A binder for the plasmid stabilization system protein from Alphaproteobacteria faced a chemically mixed site, where aromatic and aliphatic side chains lay among charged groups, small polar residues and exposed backbone. It had to cover the greasy surface without leaving buried polar groups unpaired. All structures and binding effects described here came from computation, not experiment.

Target sequence: MKCFQVIVTPNAQENIEHAYAWLQEEDPHYAQRWLQEIRDKILELATLPKSHAIAPESTAFETDVRQLLVGRGTPWRVFFTIDDQKVYILHVRHGRQDYWRPE

Starting minibinder, 91 residues: MSEEEVIEEILDSAGFKNERHKELQRKFFKEFPDKVFLSGPEQYLEQRKFFLEKGVSEEEFEAVWDTVQKAMDAFQLYKGLKKSLEEIRSQ

Folding the sequences together gives this model.
């Protein structure tokens, strides 16, 4: 089975750190489990990364941008691209739109 | 991209149903350019005050807020993806 090198870009790392901090304010134990899950799912992209769908946002770019969905309900979206034998993690965000709303 | 170009891109992509609301939003961004890309309770209250003073109802303003925030959110995602792709190519 062909294995790809998985590389997390500085932007994607920052996204993960910010998401972890947000989750930690609500529930530190859940935040830890989330971090472990996101890391494990990203590492799984070392095999069969092309099995994941091209993201709708890919049309804005000349390179295919794919997404890995992590979690249940409204999942986290992990954006990546494949170049040669490498998988670059480009961006990470929650599937819910991220803006402030009054209660 | 200049700030004005970003503002027009956000307004054009937002899908306003009411052209008066789009024009009021443009005026708000031009009057408060340093606050265009902010989100949070302070931004919401300032923008709400601006729209209510121009005769927009509270219910109508809630739709404006959602419309604009969705467009800004999509723009931020685009920026993040673009930044990462540019970083990959610069290596």
């Amino acid at each position: 089975m062909k294995c790809f090198q998985v590389i997390v870009t500085p932007n994607a790392q920052e996204n993960i750190e910010h998401a972890y901090a947000w989750l930690q304010e609500e529930d530190p134990h859940y935040a830890q489990r989330w971090l472990q899950e996101i890391r494990d799912k990203i590492l799984e992209l070392a095999t069969l990364p092309k099995s994941h769908a091209i993201a709708p946002e890919s049309t804005a770019f000349e390179t295919d941008v794919r997404q890995l969905l992590v979690g249940r309900g409204t999942p986290w979206r992990v954006f990546f691209t494949i170049d040669d034998q490498k998988v670059y993690i480009l961006h990470v965000r929650h599937g819910r739109q991220d803006y402030w709303r009054p209660e | 991209m200049s700030e004005e170009e970003v503002i027009e891109e956000i307004l054009d992509s937002a899908g306003f149903k009411n052209e008066r609301h789009k024009e009021l939003q443009r005026k708000f961004f031009k009057e408060f350019p340093d606050k265009v890309f902010l989100s949070g309770p302070e931004q919401y209250l300032e923008q709400r005050k601006f729209f209510l003073e121009k005769g927009v109802s509270e219910e109508e303003f809630e739709a404006v807020w959602d419309t604009v925030q969705k467009a800004m959110d999509a723009f931020q995602l685009y920026k993040g993806l673009k930044k990462s792709l540019e970083e990959i190519r610069s290596q």

The binder's fifth helix supplied most of the starting interface. Its Leu77, Tyr78, Leu81 and Leu85 lay across a patch around target Phe61, Phe79 and Leu90, while binder Pro41 and Tyr44, in helix 4, met target Trp100. Mutations below always refer to the binder and sat in helix 5 unless placed elsewhere.

The first design was S13E+E19P+E87F. Ser13 in helix 1 and Glu19 in helix 2 had no lasting target contact, and Glu87 grazed target Thr9, Pro10 and Asn11. The predicted effect was highly favorable for binding, and this design became the current lead. Phe87 rested against target Thr9 and Pro10, while the other two positions stayed clear. Binder Met1 and Lys83 also gained contacts, although binder Asp73 lost its salt bridge to target Arg93. The ring probably covered the threonine and proline better than a carboxylate could, but it was not tested alone.

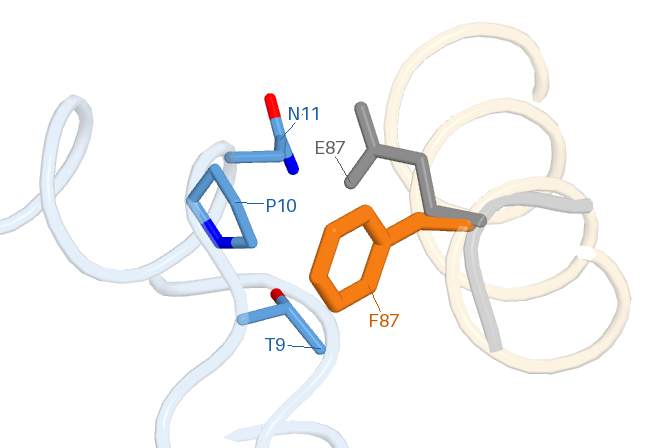
E87F beside target Thr9, Pro10 and Asn11, with the old side chain gray, the new one orange and target residues blue. Dashes in these pictures mark polar contacts in a single prediction; the text counts only contacts that most of the models share.

Q76E+L85I+F87V changed that ring, along with Gln76, which brushed target His91, and Leu85, which lay on target Phe61 and Leu90. Binding was expected to be much weaker than the current lead's. Glu76 remained marginal and Ile85 added target Thr63, but Val87 had no stable partner. Valine was probably too short to replace the ring.

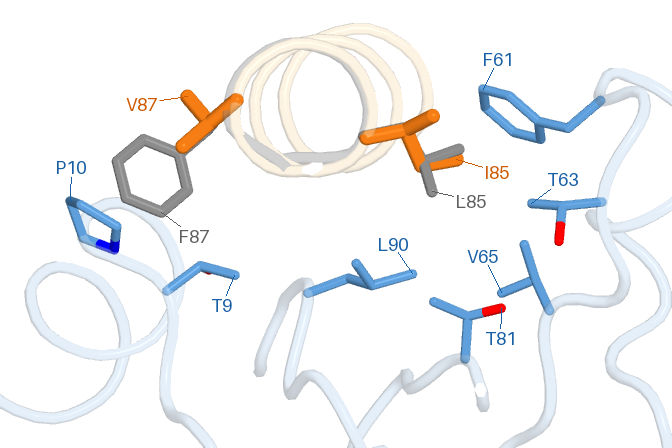
L85I and F87V with target Thr9, Pro10, Phe61, Thr63 and Leu90.

G40W+Q76Y+L77W+L85T replaced Gly40, in helix 4 at the edge of target Trp100, together with Gln76, Leu85 and Leu77, which nestled among target Glu57, Phe79, His91 and Arg93. The computed binding call was a large loss. Trp40 leaned on target Trp100, Tyr76 hydrogen-bonded to target Asn15, and Trp77 added target Phe61. Thr85, however, left target Leu90 and scarcely reached Phe61. The added aromatic contacts may not have repaid that lost hydrophobic cover.

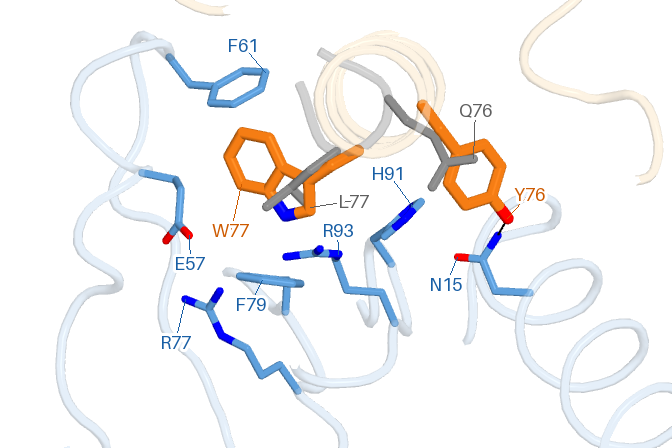
L77W and Q76Y among target Asn15, Glu57, Phe61, Phe79, His91 and Arg93.

Y78A+F87E+I88V altered Tyr78, which covered target Ala60 and Phe61, Phe87 on target Thr9 and Pro10, and Ile88 on target Thr9 and Tyr88. The modelled interaction was far weaker than that of the current lead. Ala78 and Glu87 made only glancing contacts, and Val88 kept target Tyr88 alone. Thinner packing at all three positions was the likely cause.

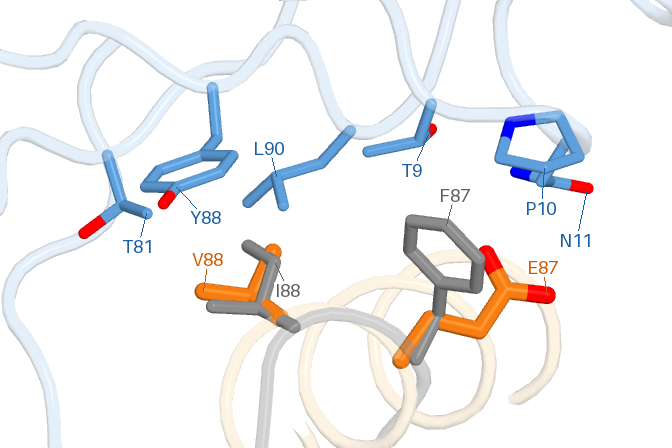
I88V and F87E near target Thr9, Pro10, Asn11 and Tyr88.

D73L+S84Q+L85I changed Leu85 and two polar residues. Asp73 had a backbone hydrogen bond to target Arg93, and Ser84 bonded to target Thr9, Asn11 and the Leu90 backbone. With these in place, predicted binding was much weaker than for the current lead. The binder could not be placed reliably, so its new contacts were unknown. Glutamine may have been too long for the serine's niche.

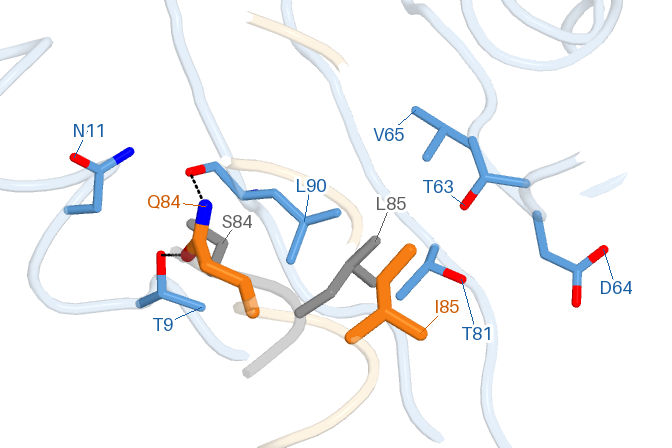
S84Q and L85I with target Thr9, Asn11, Thr63 and Leu90.

L77Q+L85W+I88Q exchanged three aliphatic residues whose target partners included Phe79, Phe61 and Tyr88, respectively. The binder was predicted to hold the target far less firmly than the current lead did. No dependable arrangement of the complex emerged. Polar amides on hydrophobic surface and crowding by tryptophan were both plausible causes.

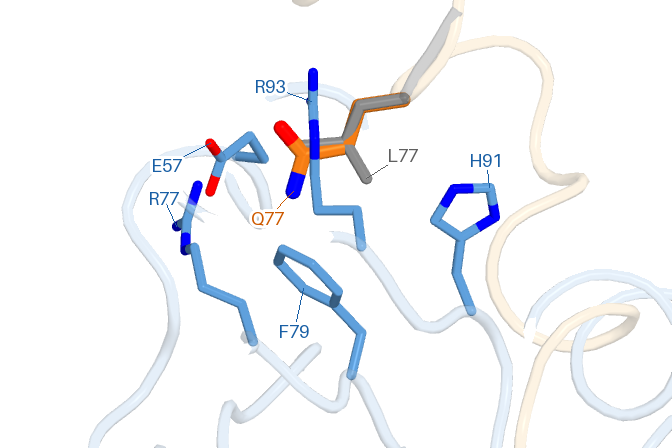
L77Q, laid onto the earlier design's pose, among target Glu57, Phe79, His91 and Arg93.

In K70D+Q76F+L81M+F87V, Gln76 and Phe87 changed alongside Lys70, which lacked a steady partner, and Leu81, which sat against target Phe61, Phe79, Leu90 and His91. The computed effect was strongly unfavorable for binding. Asp70 hydrogen-bonded to target Tyr99, Met81 added target Val65, and Phe76 stayed peripheral. Val87 only skimmed target Pro10, which again suggested a cost for removing the ring.

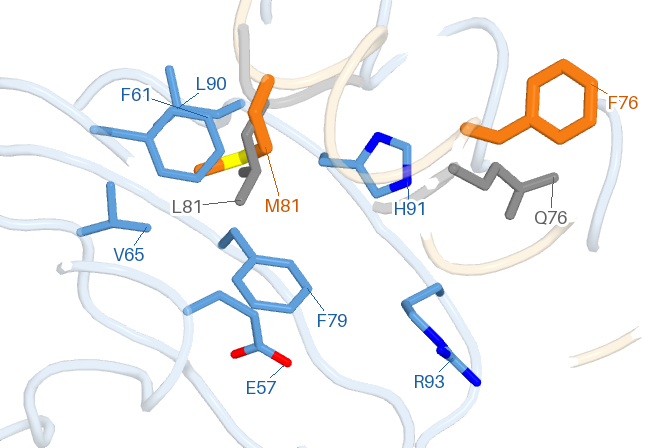
L81M and Q76F with target Phe61, Val65, Phe79, Leu90 and His91.

M1D+S84D+L85I involved the N-terminal Met1, which touched target Ala60, the hydrogen-bonding Ser84 and its neighbor Leu85. Expected binding fell far below the current lead's. Asp1 nearly lost contact, and Ile85 kept only target Phe61. Asp84 bonded to target Asn11 but no longer to Thr9 or the Leu90 backbone. A carboxylate cannot donate a hydrogen bond as a hydroxyl does, which may explain part of the decline.

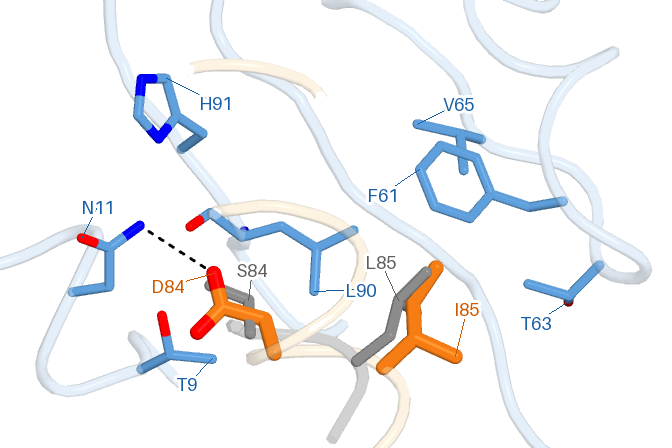
S84D and L85I beside target Thr9, Asn11, Phe61 and Leu90.

K30L+Q76M+K83R+F87E changed Lys30, which had no steady contact from helix 2, and Lys83, which lay against target Asn11, as well as Gln76 and Phe87. The prediction for binding was a large loss. Arg83 gained a hydrogen bond to target Asn11 and a salt bridge to Glu14, while Leu30 and Met76 added nothing. Glu87 kept target Pro10 but lost Thr9, so the new polar links apparently could not make up for the ring.

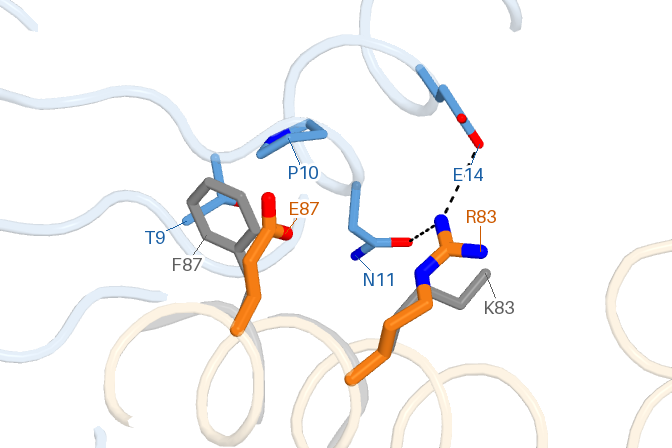
F87E and K83R with target Thr9, Pro10, Asn11 and Glu14.

Y44D+L77M+S84E replaced Tyr44, which reached from helix 4 to target Trp100 and Pro102, plus Leu77 and Ser84. Carrying these, the binder formed a weaker predicted interaction than the current lead. Met77 kept the leucine's partners, Asp44 disengaged, and Glu84 traded the serine's hydrogen bonds for one to the target Asn11 backbone. Other binder residues picked up target Trp100, perhaps cushioning those losses.

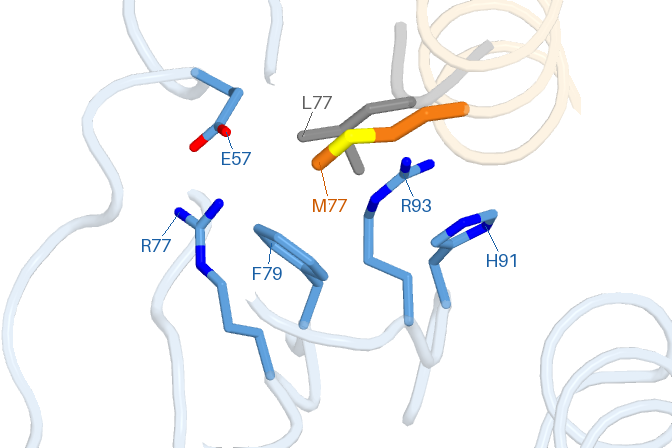
L77M among target Glu57, Phe79, His91 and Arg93.

M1K+Q76K+K79L+L81I changed Met1 on target Ala60, Gln76 near target His91, the unengaged Lys79, and Leu81 in the middle of the hydrophobic interface. With these in place, computed binding was stronger, and this design became the current lead. Ile81 kept target Phe61, Phe79 and His91 and exchanged Leu90 for Val65. Lys1 moved to target Thr59, and binder Leu85 gained target Thr63, while Lys76 and Leu79 made little or no contact. The branched isoleucine may have fitted the patch better, though its share could not be separated.

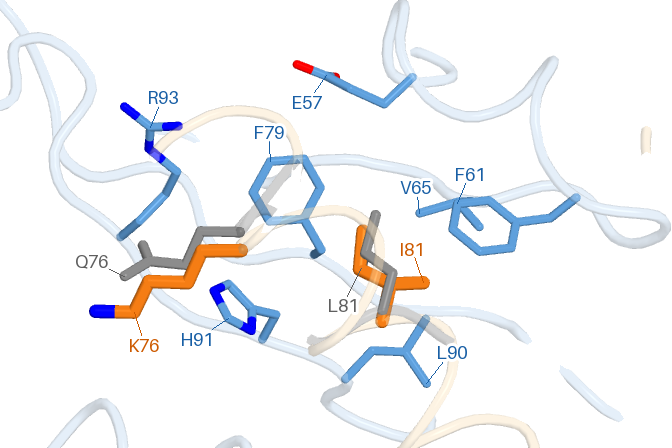
L81I and Q76K with target Phe61, Val65, Phe79, Leu90 and His91.

P41I+D66N+D73N altered Pro41 in helix 4, which lay on target Trp100, Asp66, which formed a salt bridge with target Arg101, and Asp73, now against target Gln97. In the model, the binder held the target about as firmly, and the current lead was kept. Ile41 stayed on target Trp100, Asn66 hydrogen-bonded to target Arg101, and Asn73 met target Arg93 and Tyr99. Neutral amides seemed able to stand in for both acids.

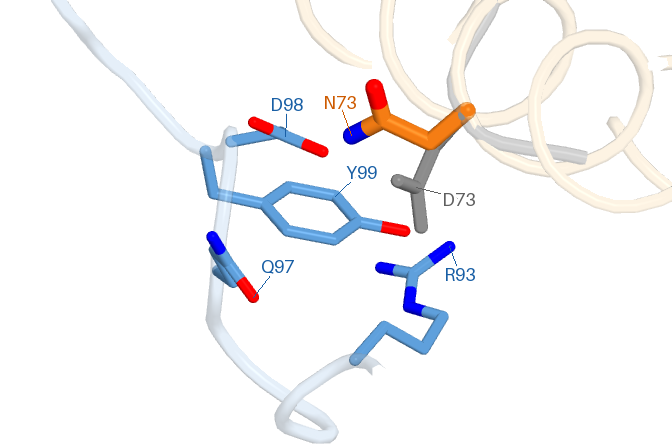
D73N beside target Arg93, Gln97, Asp98 and Tyr99.

V6A+D66M+Y78I+I88Y changed Val6 in helix 1 and Tyr78, both touching target Ala60, along with the salt-bridged Asp66 and Ile88 on target Tyr88. The predicted effect was very unfavorable for binding. Tyr88 of the binder reached target Thr81 and Asp83, but neither Ala6 nor Ile78 held target Ala60, and Met66 left target Arg101 for Tyr99. Uncovering the alanine and losing the arginine's polar partner probably outweighed the additions.

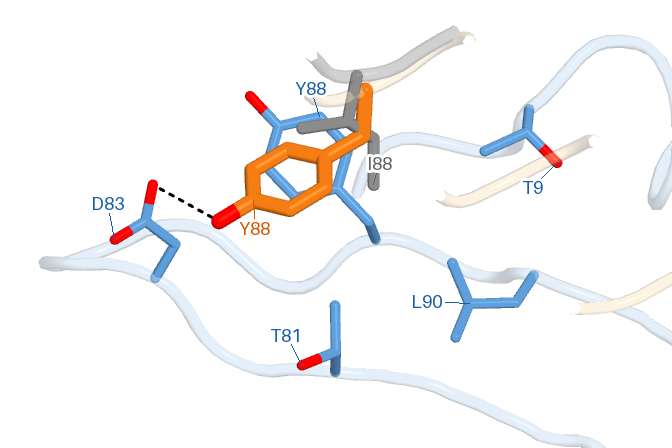
I88Y with target Thr81, Asp83 and Tyr88.

K70R+L85Y+F87M+R89F replaced Lys70, now on target Tyr99, Leu85 on target Phe61, Thr63 and Leu90, the Phe87 ring, and Arg89, which brushed target Glu62. This variant was expected to bind more weakly than the current lead. Arg70 kept its partner, Tyr85 hydrogen-bonded to target Glu62 and Thr63, and Phe89 found target Thr81 and Asp83. Yet Tyr85 lost target Leu90 and Met87 lost target Thr9, suggesting that the original packing was worth more.

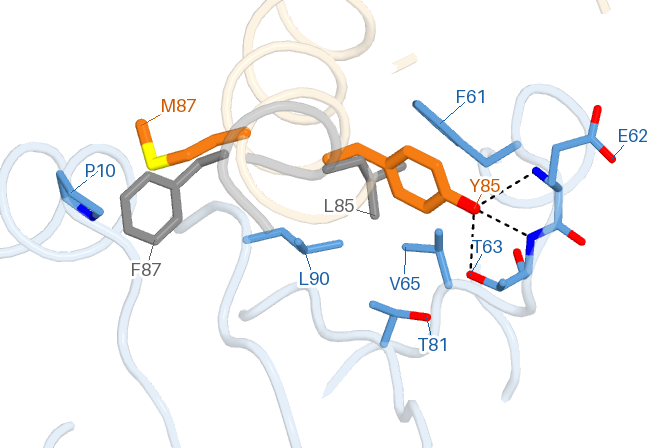
L85Y and F87M near target Pro10, Phe61, Glu62, Thr63 and Leu90.

K1Y+P41M+Q69M+S84L changed Lys1 on target Thr59, Pro41 on target Trp100, Gln69, which bonded to that tryptophan's backbone, and Ser84, still bonded to target Thr9 and Leu90. The computed call was a large loss of binding. The pose was too uncertain to assign contacts, but replacing two hydrogen-bonding side chains with nonpolar ones was a plausible cause.

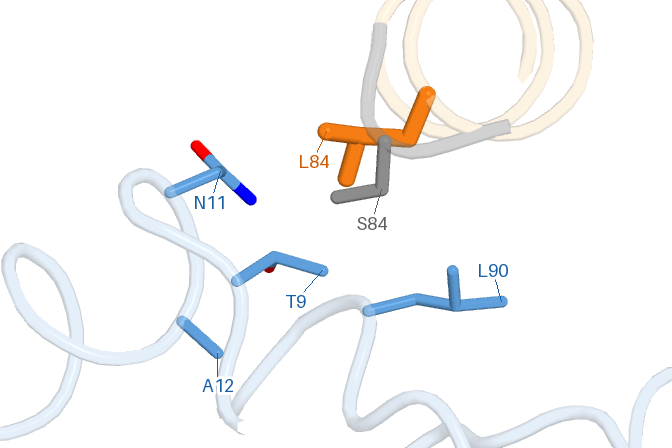
S84L with target Thr9, Asn11, Ala12 and Leu90.

P41A+Y78Q+S84L+L85M revisited Pro41 and Ser84, together with Tyr78 and Leu85, which both lay against target Phe61. The predicted interaction was much weaker than the current lead's. Again the binder had no trustworthy placement. Leu84 was shared with the preceding design and was therefore a suspect, though losing the Tyr78 ring could also have mattered.

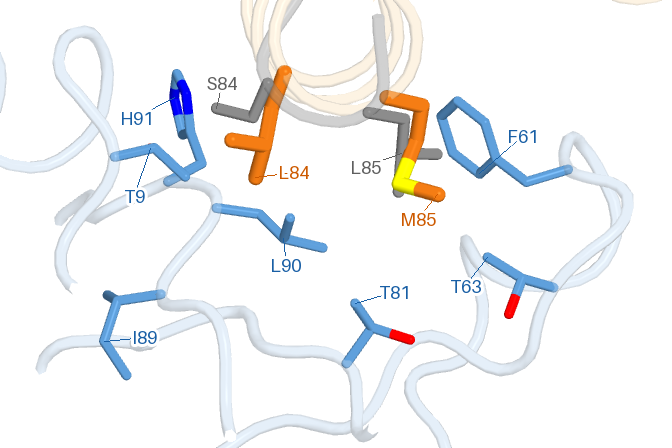
S84L and L85M, laid onto the earlier design's pose, with target Thr9, Phe61, Thr63 and Leu90.

Q69H+G80S+S84A+F87E changed Gly80, whose backbone bonded to target Asn11, as well as the hydrogen-bonding Gln69 and Ser84 and the Phe87 ring. With these in place, modelled binding was weaker than for the current lead. His69, Ser80 and Ala84 touched target Tyr99, His91 and Leu90, respectively, but all lost their hydrogen bonds, and Glu87 hardly reached target Pro10. Alanine seemed to fit the serine's space without supplying its polar links.

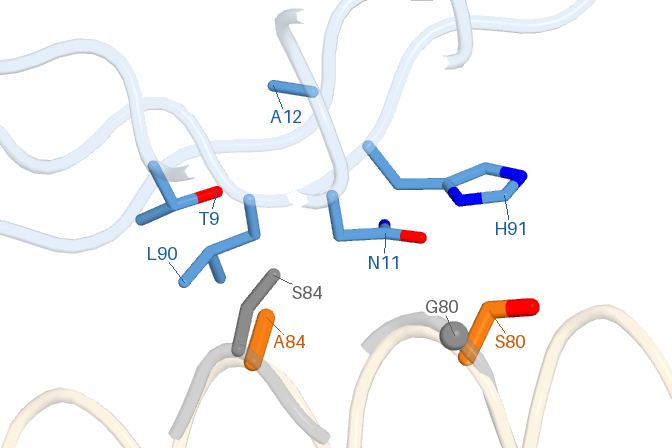
S84A and G80S beside target Thr9, Asn11, Leu90 and His91.

The best design combined S13E+E19P+E87F with M1K+Q76K+K79L+L81I. It was predicted to bind far better than the start, through a confidently modelled interface.

Final sequence: KSEEEVIEEILDEAGFKNPRHKELQRKFFKEFPDKVFLSGPEQYLEQRKFFLEKGVSEEEFEAVWDTVQKAMDAFKLYLGIKKSLEFIRSQ

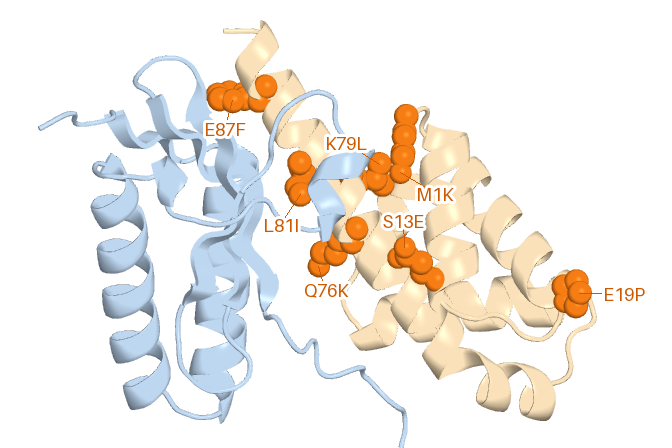
The whole final complex, with the target pale blue, the binder pale orange and side chains that differ from the start as orange spheres.

Because mutations always came in groups, the preferences of single positions remained inferences. The predictions favored a helix with aliphatic Leu77, Ile81 and Leu85 over target Phe61, Phe79 and Leu90, flanked by binder Tyr78 on target Ala60 and binder Ile88 on target Tyr88. They also favored an aromatic ring at binder position 87 against target Thr9 and Pro10, and a small hydroxyl at 84 that could bond to target Thr9 and the Leu90 backbone. Binder Tyr44 and Gln69 held the target loop around Trp100, where isoleucine at binder position 41 and amides at 66 and 73 were tolerated.

Every design that replaced binder Ser84, Leu85 or Phe87 had poorer predicted binding. The predictions argued against bulk or charge at 84, against shorter or polar side chains on the hydrophobic face, and against trading any of that packing for extra polar contacts at the rim.